# Fitting a helical minibinder to an acidic surface

How can a small protein grip a surface that mixes greasy patches with many carboxylates? Covering nonpolar groups releases water, but burying a charge without a partner is costly. This site poses both problems, with aromatic side chains on its strands and acidic loops around them.

The target is a maltokinase N-terminal cap domain-containing protein from Xanthomonadaceae: MVAPVVDTWELPDTPGTRAQWEARFGKENLRAETRYGPEGEGEYPVLVLFPDDARKRLVLDLDADRADAAVTGVSVSDAESLWHEASGLRVGMPLAELVALNGASISFFGLDWDYGGTVEDWHDGRLGNPPGASRFRAVTLVAREGADGDAVPVGDSSFRSDDAQWPGIGKDLLVGEIGIHWSMDGTP

The starting binder has 68 residues: MDRLERIAEYLLREAREFRRKYPYSNRYLFSYLAGIKGGFPEEQKEEVREIIREIRRLLREERERRRR

Computed backbone of the complex, before any changes:
Amino acid sequence: MVAPVVDTWELPDTPGTRAQWEARFGKENLRAETRYGPEGEGEYPVLVLFPDDARKRLVLDLDADRADAAVTGVSVSDAESLWHEASGLRVGMPLAELVALNGASISFFGLDWDYGGTVEDWHDGRLGNPPGASRFRAVTLVAREGADGDAVPVGDSSFRSDDAQWPGIGKDLLVGEIGIHWSMDGTP
Amino acid sequence: MDRLERIAEYLLREAREFRRKYPYSNRYLFSYLAGIKGGFPEEQKEEVREIIREIRRLLREERERRRR
Repeated sequence: MVAPVVDTWELPDTPGTRAQWEARFGKENLRAETRYGPEGEGEYPVLVLFPDDARKRLVLDLDADRADAAVTGVSVSDAESLWHEASGLRVGMPLAELVALNGASISFFGLDWDYGGTVEDWHDGRLGNPPGASRFRAVTLVAREGADGDAVPVGDSSFRSDDAQWPGIGKDLLVGEIGIHWSMDGTP
Repeated sequence: MDRLERIAEYLLREAREFRRKYPYSNRYLFSYLAGIKGGFPEEQKEEVREIIREIRRLLREERERRRR
């Protein structure tokens, strides 16, 4: 069983095993799928929780095909998702709100290039991953539907949330994906 | 070897080890490296950030060479 949470749709602090996820949500609500690595190279297994319901869908990364192995990550990218962190971090959150949660500016890679939209610096804000942490948060930004493509930063560079050159990005960029990875040294 | 080169070699080694150890978690690489950067003195963080950006470019170049 995944560790108890107060809110069903709160993203977990601990990974849980495949068997624990199945016990909590029902084996029938988990579907094995194959995902592809960067640039379509390589294949890797996942379990998709509630695969046909965008409000409840969660992707569980697997490292081994064993019921007692901990998942190595979870991720959510559906705009209507109920999944969130206790802080309120959720897919669809505007960048301005994300900056407010973080308590500091945010730097991210430009859209449409490798790792585009990925937050690469929390500037010592509250959402940062401290040194030595075994639980890593990853946030990827996307342009909202209808955003002016010329008003959002695109390019093979890094951009800051507080850059006056981009005055509308607090509203025009949204959290598009939240992922959590657990690095479990010494685990299979 | 100068200080920046030592930092760059360290970070590249960490990036390569992360990718080897967690081949299915590559999308988290830069969250991992950002965590390492957090452990550097404040006055060095901008230099470390630039090195992390160069690692992204290096990995892109390596990927493109393998596709040729």

All structures and outcomes here come from computer prediction, and none has been tested experimentally. Each candidate makes replacements in the current lead, initially the starting binder, and is compared with it.

## 1. F30L and R49E

With F30L in helix 2 and R49E in helix 3, the candidate ranks worse. Binder Leu30 still rests against target Phe109 and Tyr115. Binder Arg49, however, formed a salt bridge with target Asp121, and glutamate puts a negative charge beside that acid. Repulsion is a plausible cause, though the smaller leucine may contribute.

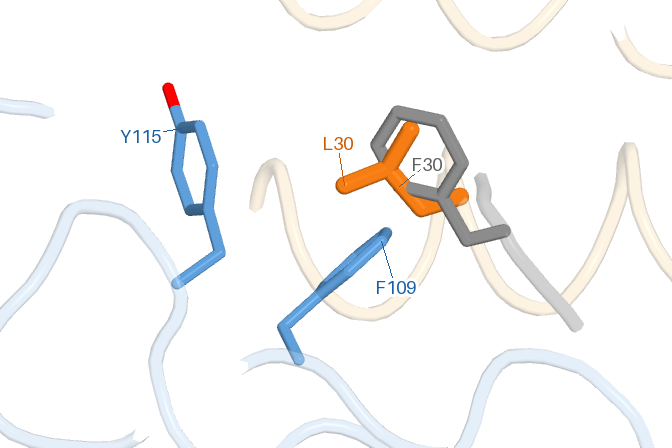
F30L beside target Phe109 and Tyr115, with the old side chain gray, the new one orange and target residues blue. Only one of the repeated predictions is pictured each time, with dashes for its possible hydrogen bonds; the text counts only contacts that most of the models share.

## 2. F18Q and Y22H

Combining F18Q in helix 1 with Y22H in the following loop is predicted to impair binding severely. Both original binder rings lay against target His181, and Tyr22 also hydrogen-bonded to the backbone of target Met184. No reliable binding arrangement emerges, perhaps because the more polar replacements cover this patch poorly.

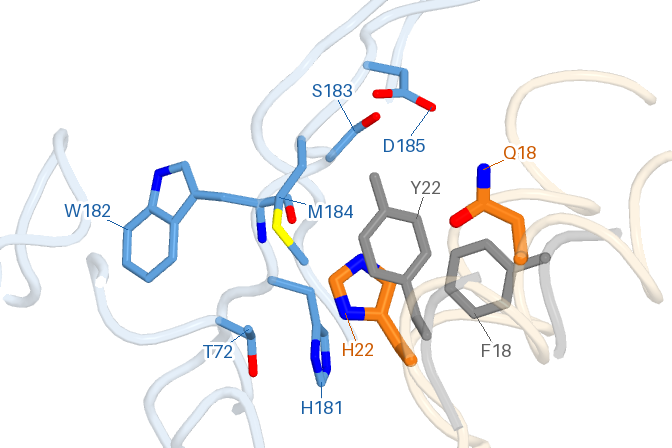
F18Q and Y22H near target His181, Ser183 and Met184.

## 3. Y22M and R49M

The pair Y22M and R49M is computed to be unfavorable. Binder Met22 touches target His181 and Met184 but lacks tyrosine's hydrogen bond. Binder Met49 lies against target Glu120 and Asp121 with no charge to offer them. Either loss could matter.

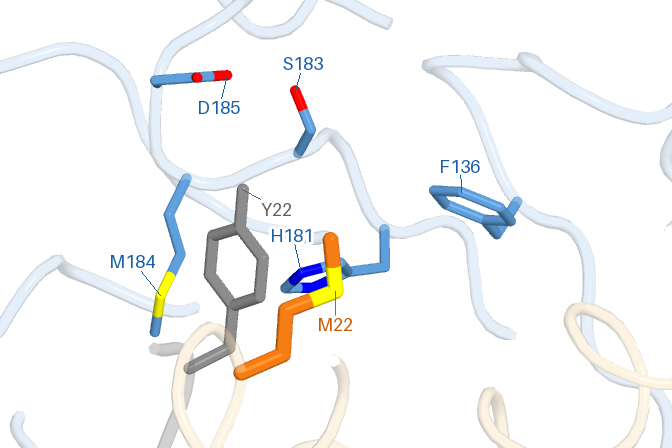
Y22M beside target His181 and Met184.

## 4. Y28M and R67P

Y28M in helix 2, with R67P near the binder's end, is expected to hurt. Binder Tyr28 lay across target Ala138, Gly179, Ile180 and His181 and hydrogen-bonded to the Val74 backbone. Methionine loses that bond and the Gly179 contact. Binder Arg67 only grazed the target, so the missing tyrosine seems the likelier cause, although proline can disturb a helix.

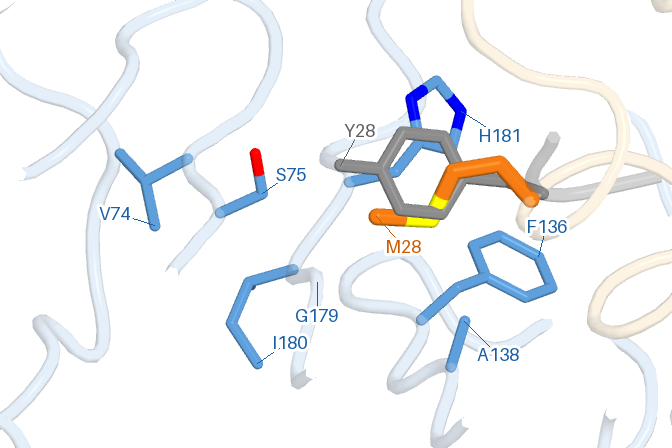
Y28M among target Val74, Ala138, Gly179 and His181.

## 5. S31W and R67K

A candidate carrying S31W and R67K ranks far worse. In helix 2, binder Ser31 sat against target Ala138 and hydrogen-bonded to the Arg137 backbone. The complex now has no dependable placement. Tryptophan probably overfills this close approach, whereas lysine is a mild change at the periphery.

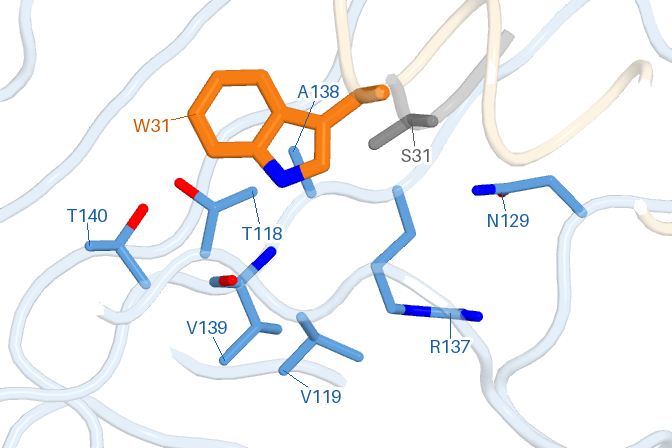
S31W near target Arg137 and Ala138.

## 6. F30E and R56Y

Together, F30E and R56Y are computed to be strongly unfavorable. Binder Phe30 and Arg56, from helices 2 and 3, both covered target Phe109 and Tyr115, and the arginine paired with target Asp156. The new complex is too uncertain to inspect, but bringing an acid to an aromatic patch while removing a salt bridge could explain the result.

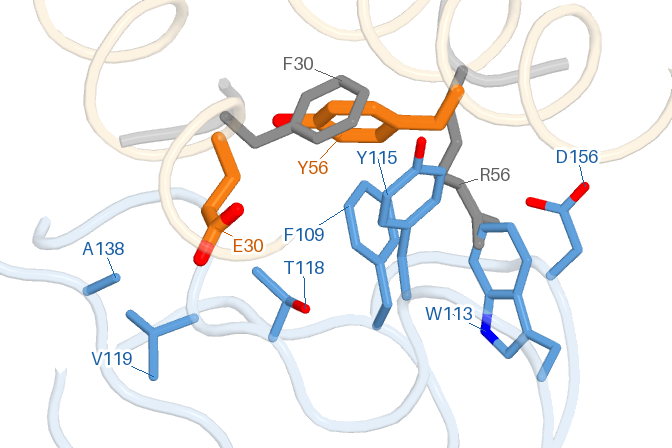
F30E and R56Y near target Phe109, Tyr115 and Asp156.

## 7. F30L and K37E

F30L with K37E, both in helix 2, is expected to hurt greatly. Binder Lys37 paired with target Asp121, so this charge reversal again threatens repulsion at that acid, while leucine shrinks the side chain facing target Phe109 and Tyr115. With no convincing docked structure, the effects cannot be separated.

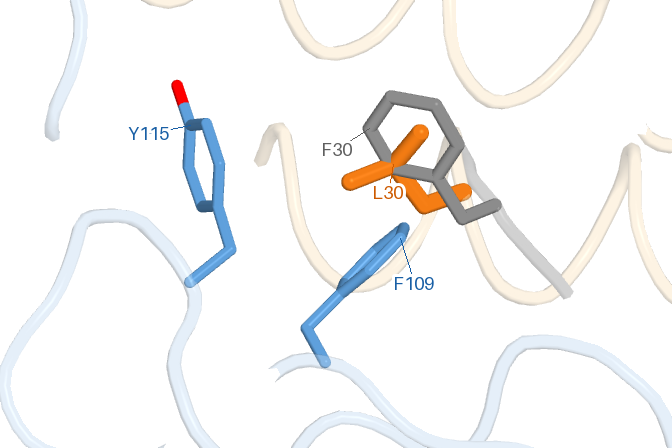
F30L next to target Phe109 and Tyr115.

## 8. K21H and R27Y

Predicted binding is greatly impaired by K21H and R27Y. Binder Lys21, in helix 1, trades a salt bridge with target Asp185 for contact with Met184. Binder Arg27, in helix 2, bridged target Asp61 and Glu177, whereas tyrosine merely brushes the surface. These acids appear to be better served by positive partners.

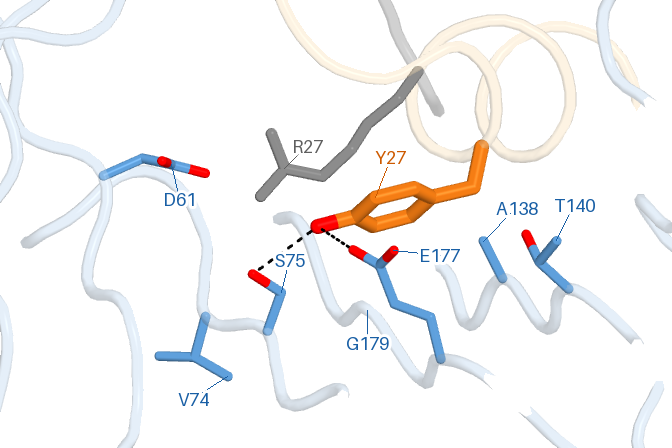
R27Y near target Asp61, Thr140 and Glu177.

## 9. R53E and R56H

The helix 3 replacements R53E and R56H rank worse. Binder Arg53 made only glancing contact, but Arg56 both covered target Phe109 and Tyr115 and paired with Asp156. Neither new residue holds a steady contact. Histidine presumably lacks the reach and charge for arginine's double role.

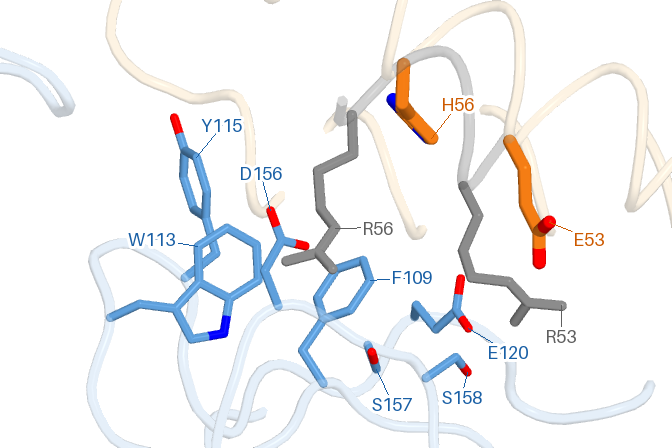
R53E and R56H near target Phe109, Tyr115 and Asp156.

## 10. Y24Q and R49Y

Y24Q, in the loop before helix 2, and R49Y together rank far worse. Binder Gln24 keeps contact with target Tyr44 and adds hydrogen bonds to Thr72 and the Leu62 backbone. Binder Tyr49 hydrogen-bonds to target Ser158 but gives up the Asp121 salt bridge. The contacts do not explain so large a decline. New hydrogen bonds need not be gains, since they replace bonds to water.

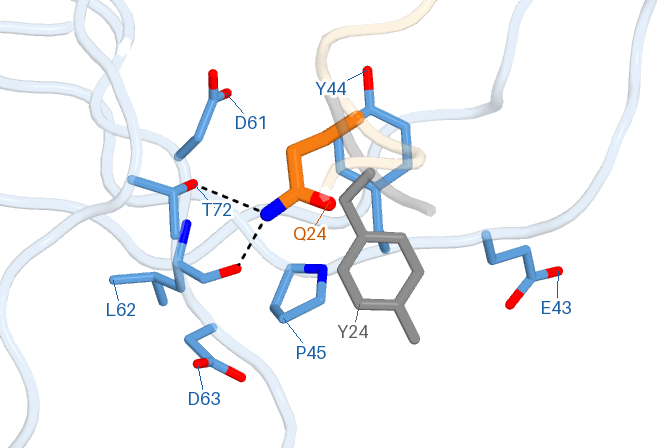
Y24Q among target Tyr44, Asp61, Leu62 and Thr72.

## 11. S25L and G35S

S25L and G35S together are predicted to improve binding. At binder loop position 25, a hydrogen bond to target His181 gives way to leucine packing against His181 and Met184. In helix 2, binder Ser35 settles against target Asn129, which glycine scarcely reached. Added nonpolar burial and a less flexible helix may both help. This candidate becomes the current lead.

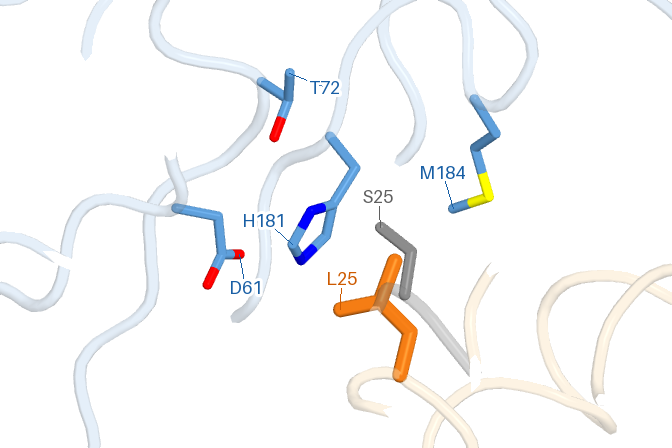
S25L beside target His181 and Met184.

## 12. F18Y and F30L

Adding F18Y and F30L is computed to be highly unfavorable. In the current lead, binder Phe18 touches target Met184, while Phe30 covers target Phe109 and Tyr115. No trustworthy complex remains. Every candidate with Leu30 has fared worse, suggesting that the ring matters, but each also carried another replacement.

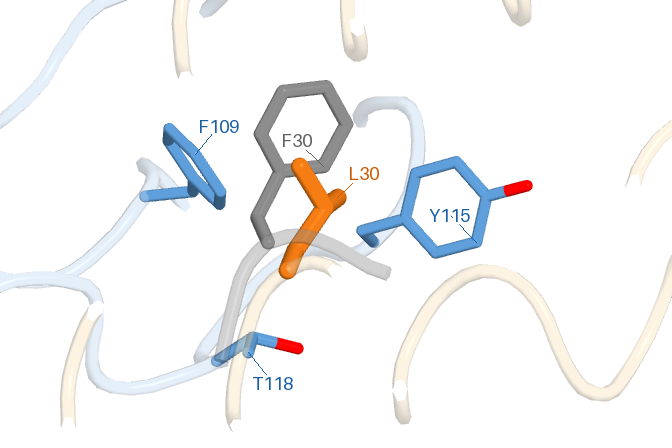
F30L near target Phe109, Tyr115 and Thr118.

## 13. Y22F and G38R

With Y22F and G38R, the design ranks better. Binder Phe22 stays against target Met184 without tyrosine's hydrogen bond. In helix 2, binder Arg38 reaches target Asp124 and Gly128 and hydrogen-bonds to the Gly125 backbone, where glycine offered almost nothing. A long, positive side chain plausibly suits this acidic loop. The whole binder also shifts, bringing its Ser31 to the target Val119 backbone, so credit is hard to assign. Both replacements join the current lead.

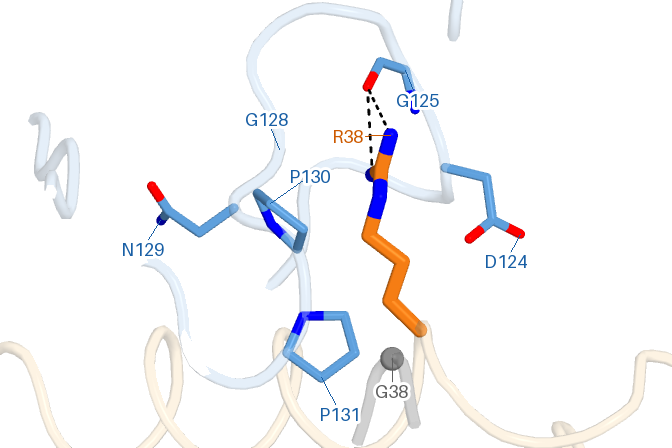
G38R beside target Asp124, Gly125 and Gly128.

## 14. Y24L and S31D

Introducing Y24L and S31D is expected to hurt. Binder Leu24 still touches target Tyr44, though without a ring. Binder Asp31 exchanges serine's hydrogen bond to target Val119 for bonds to Trp122 and the Glu120 backbone. Poorer aromatic packing or the added negative charge could be responsible.

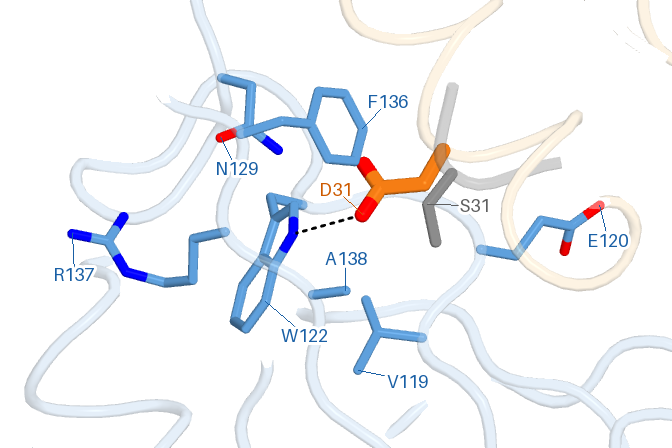
S31D among target Val119, Glu120 and Trp122.

## 15. S31D and A34N

S31D with A34N leaves the ranking essentially unchanged. Binder Asp31 hydrogen-bonds to target Glu120, Trp122 and Asn129. One helical turn away, binder Asn34 keeps alanine's contact with target Asp121 and adds a bond to the Glu120 backbone, while binder Arg38 loses its own to target Gly125. Aspartate thus seems tolerable here, which casts some suspicion on Y24L in the previous candidate. The current lead stays.

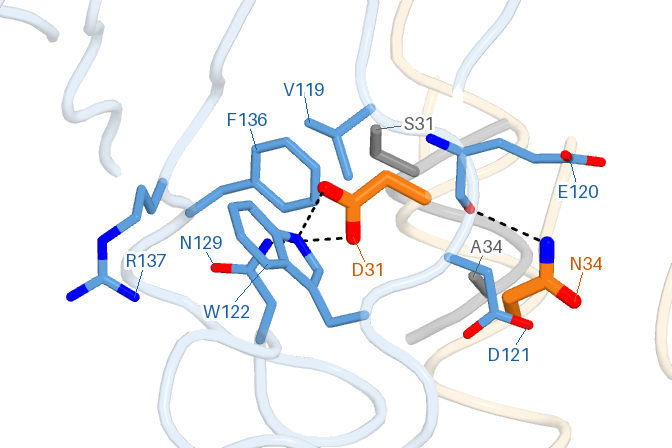
S31D and A34N near target Glu120, Asp121, Trp122 and Asn129.

## What the predictions favor

The best design is candidate 13, carrying Y22F, S25L, G35S and G38R. It ranks far better than the start, and its interface is predicted with confidence.

Its sequence is: MDRLERIAEYLLREAREFRRKFPYLNRYLFSYLASIKRGFPEEQKEEVREIIREIRRLLREERERRRR

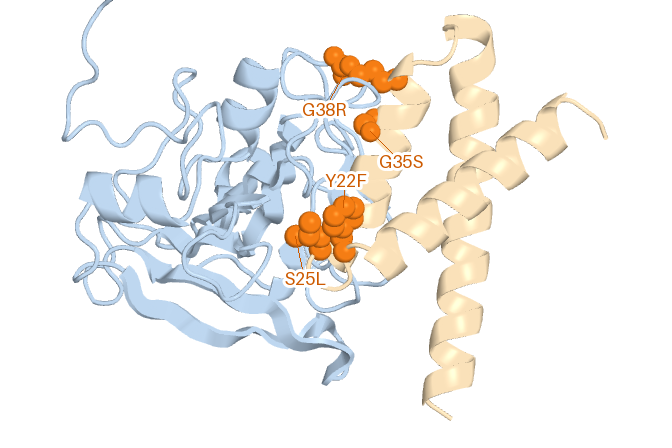
The whole final complex, with the target pale blue, the binder pale orange and side chains that differ from the start as orange spheres.

Because replacements came in pairs, preferences at single positions remain inferences. The predictions favor an aromatic and nonpolar center: binder Phe30 on target Phe109 and Tyr115, binder Tyr28 on target Ala138 and His181, and binder Tyr24 on target Tyr44. Binder Phe22 and Leu25 extend this cover over target Met184 and His181. Binder position 31 appears to need a compact polar side chain, and serine at 35 fits against target Asn129.

Around that center, the predictions favor long, positive side chains. Binder Arg27, Lys37, Arg38 and Arg56 meet target Glu177, Asp121, Asp124 and Asp156, respectively, and arginine is worth keeping at binder position 49. They disfavor stripping away the central rings, crowding position 31, and placing acids opposite target Asp121 or the aromatic patch.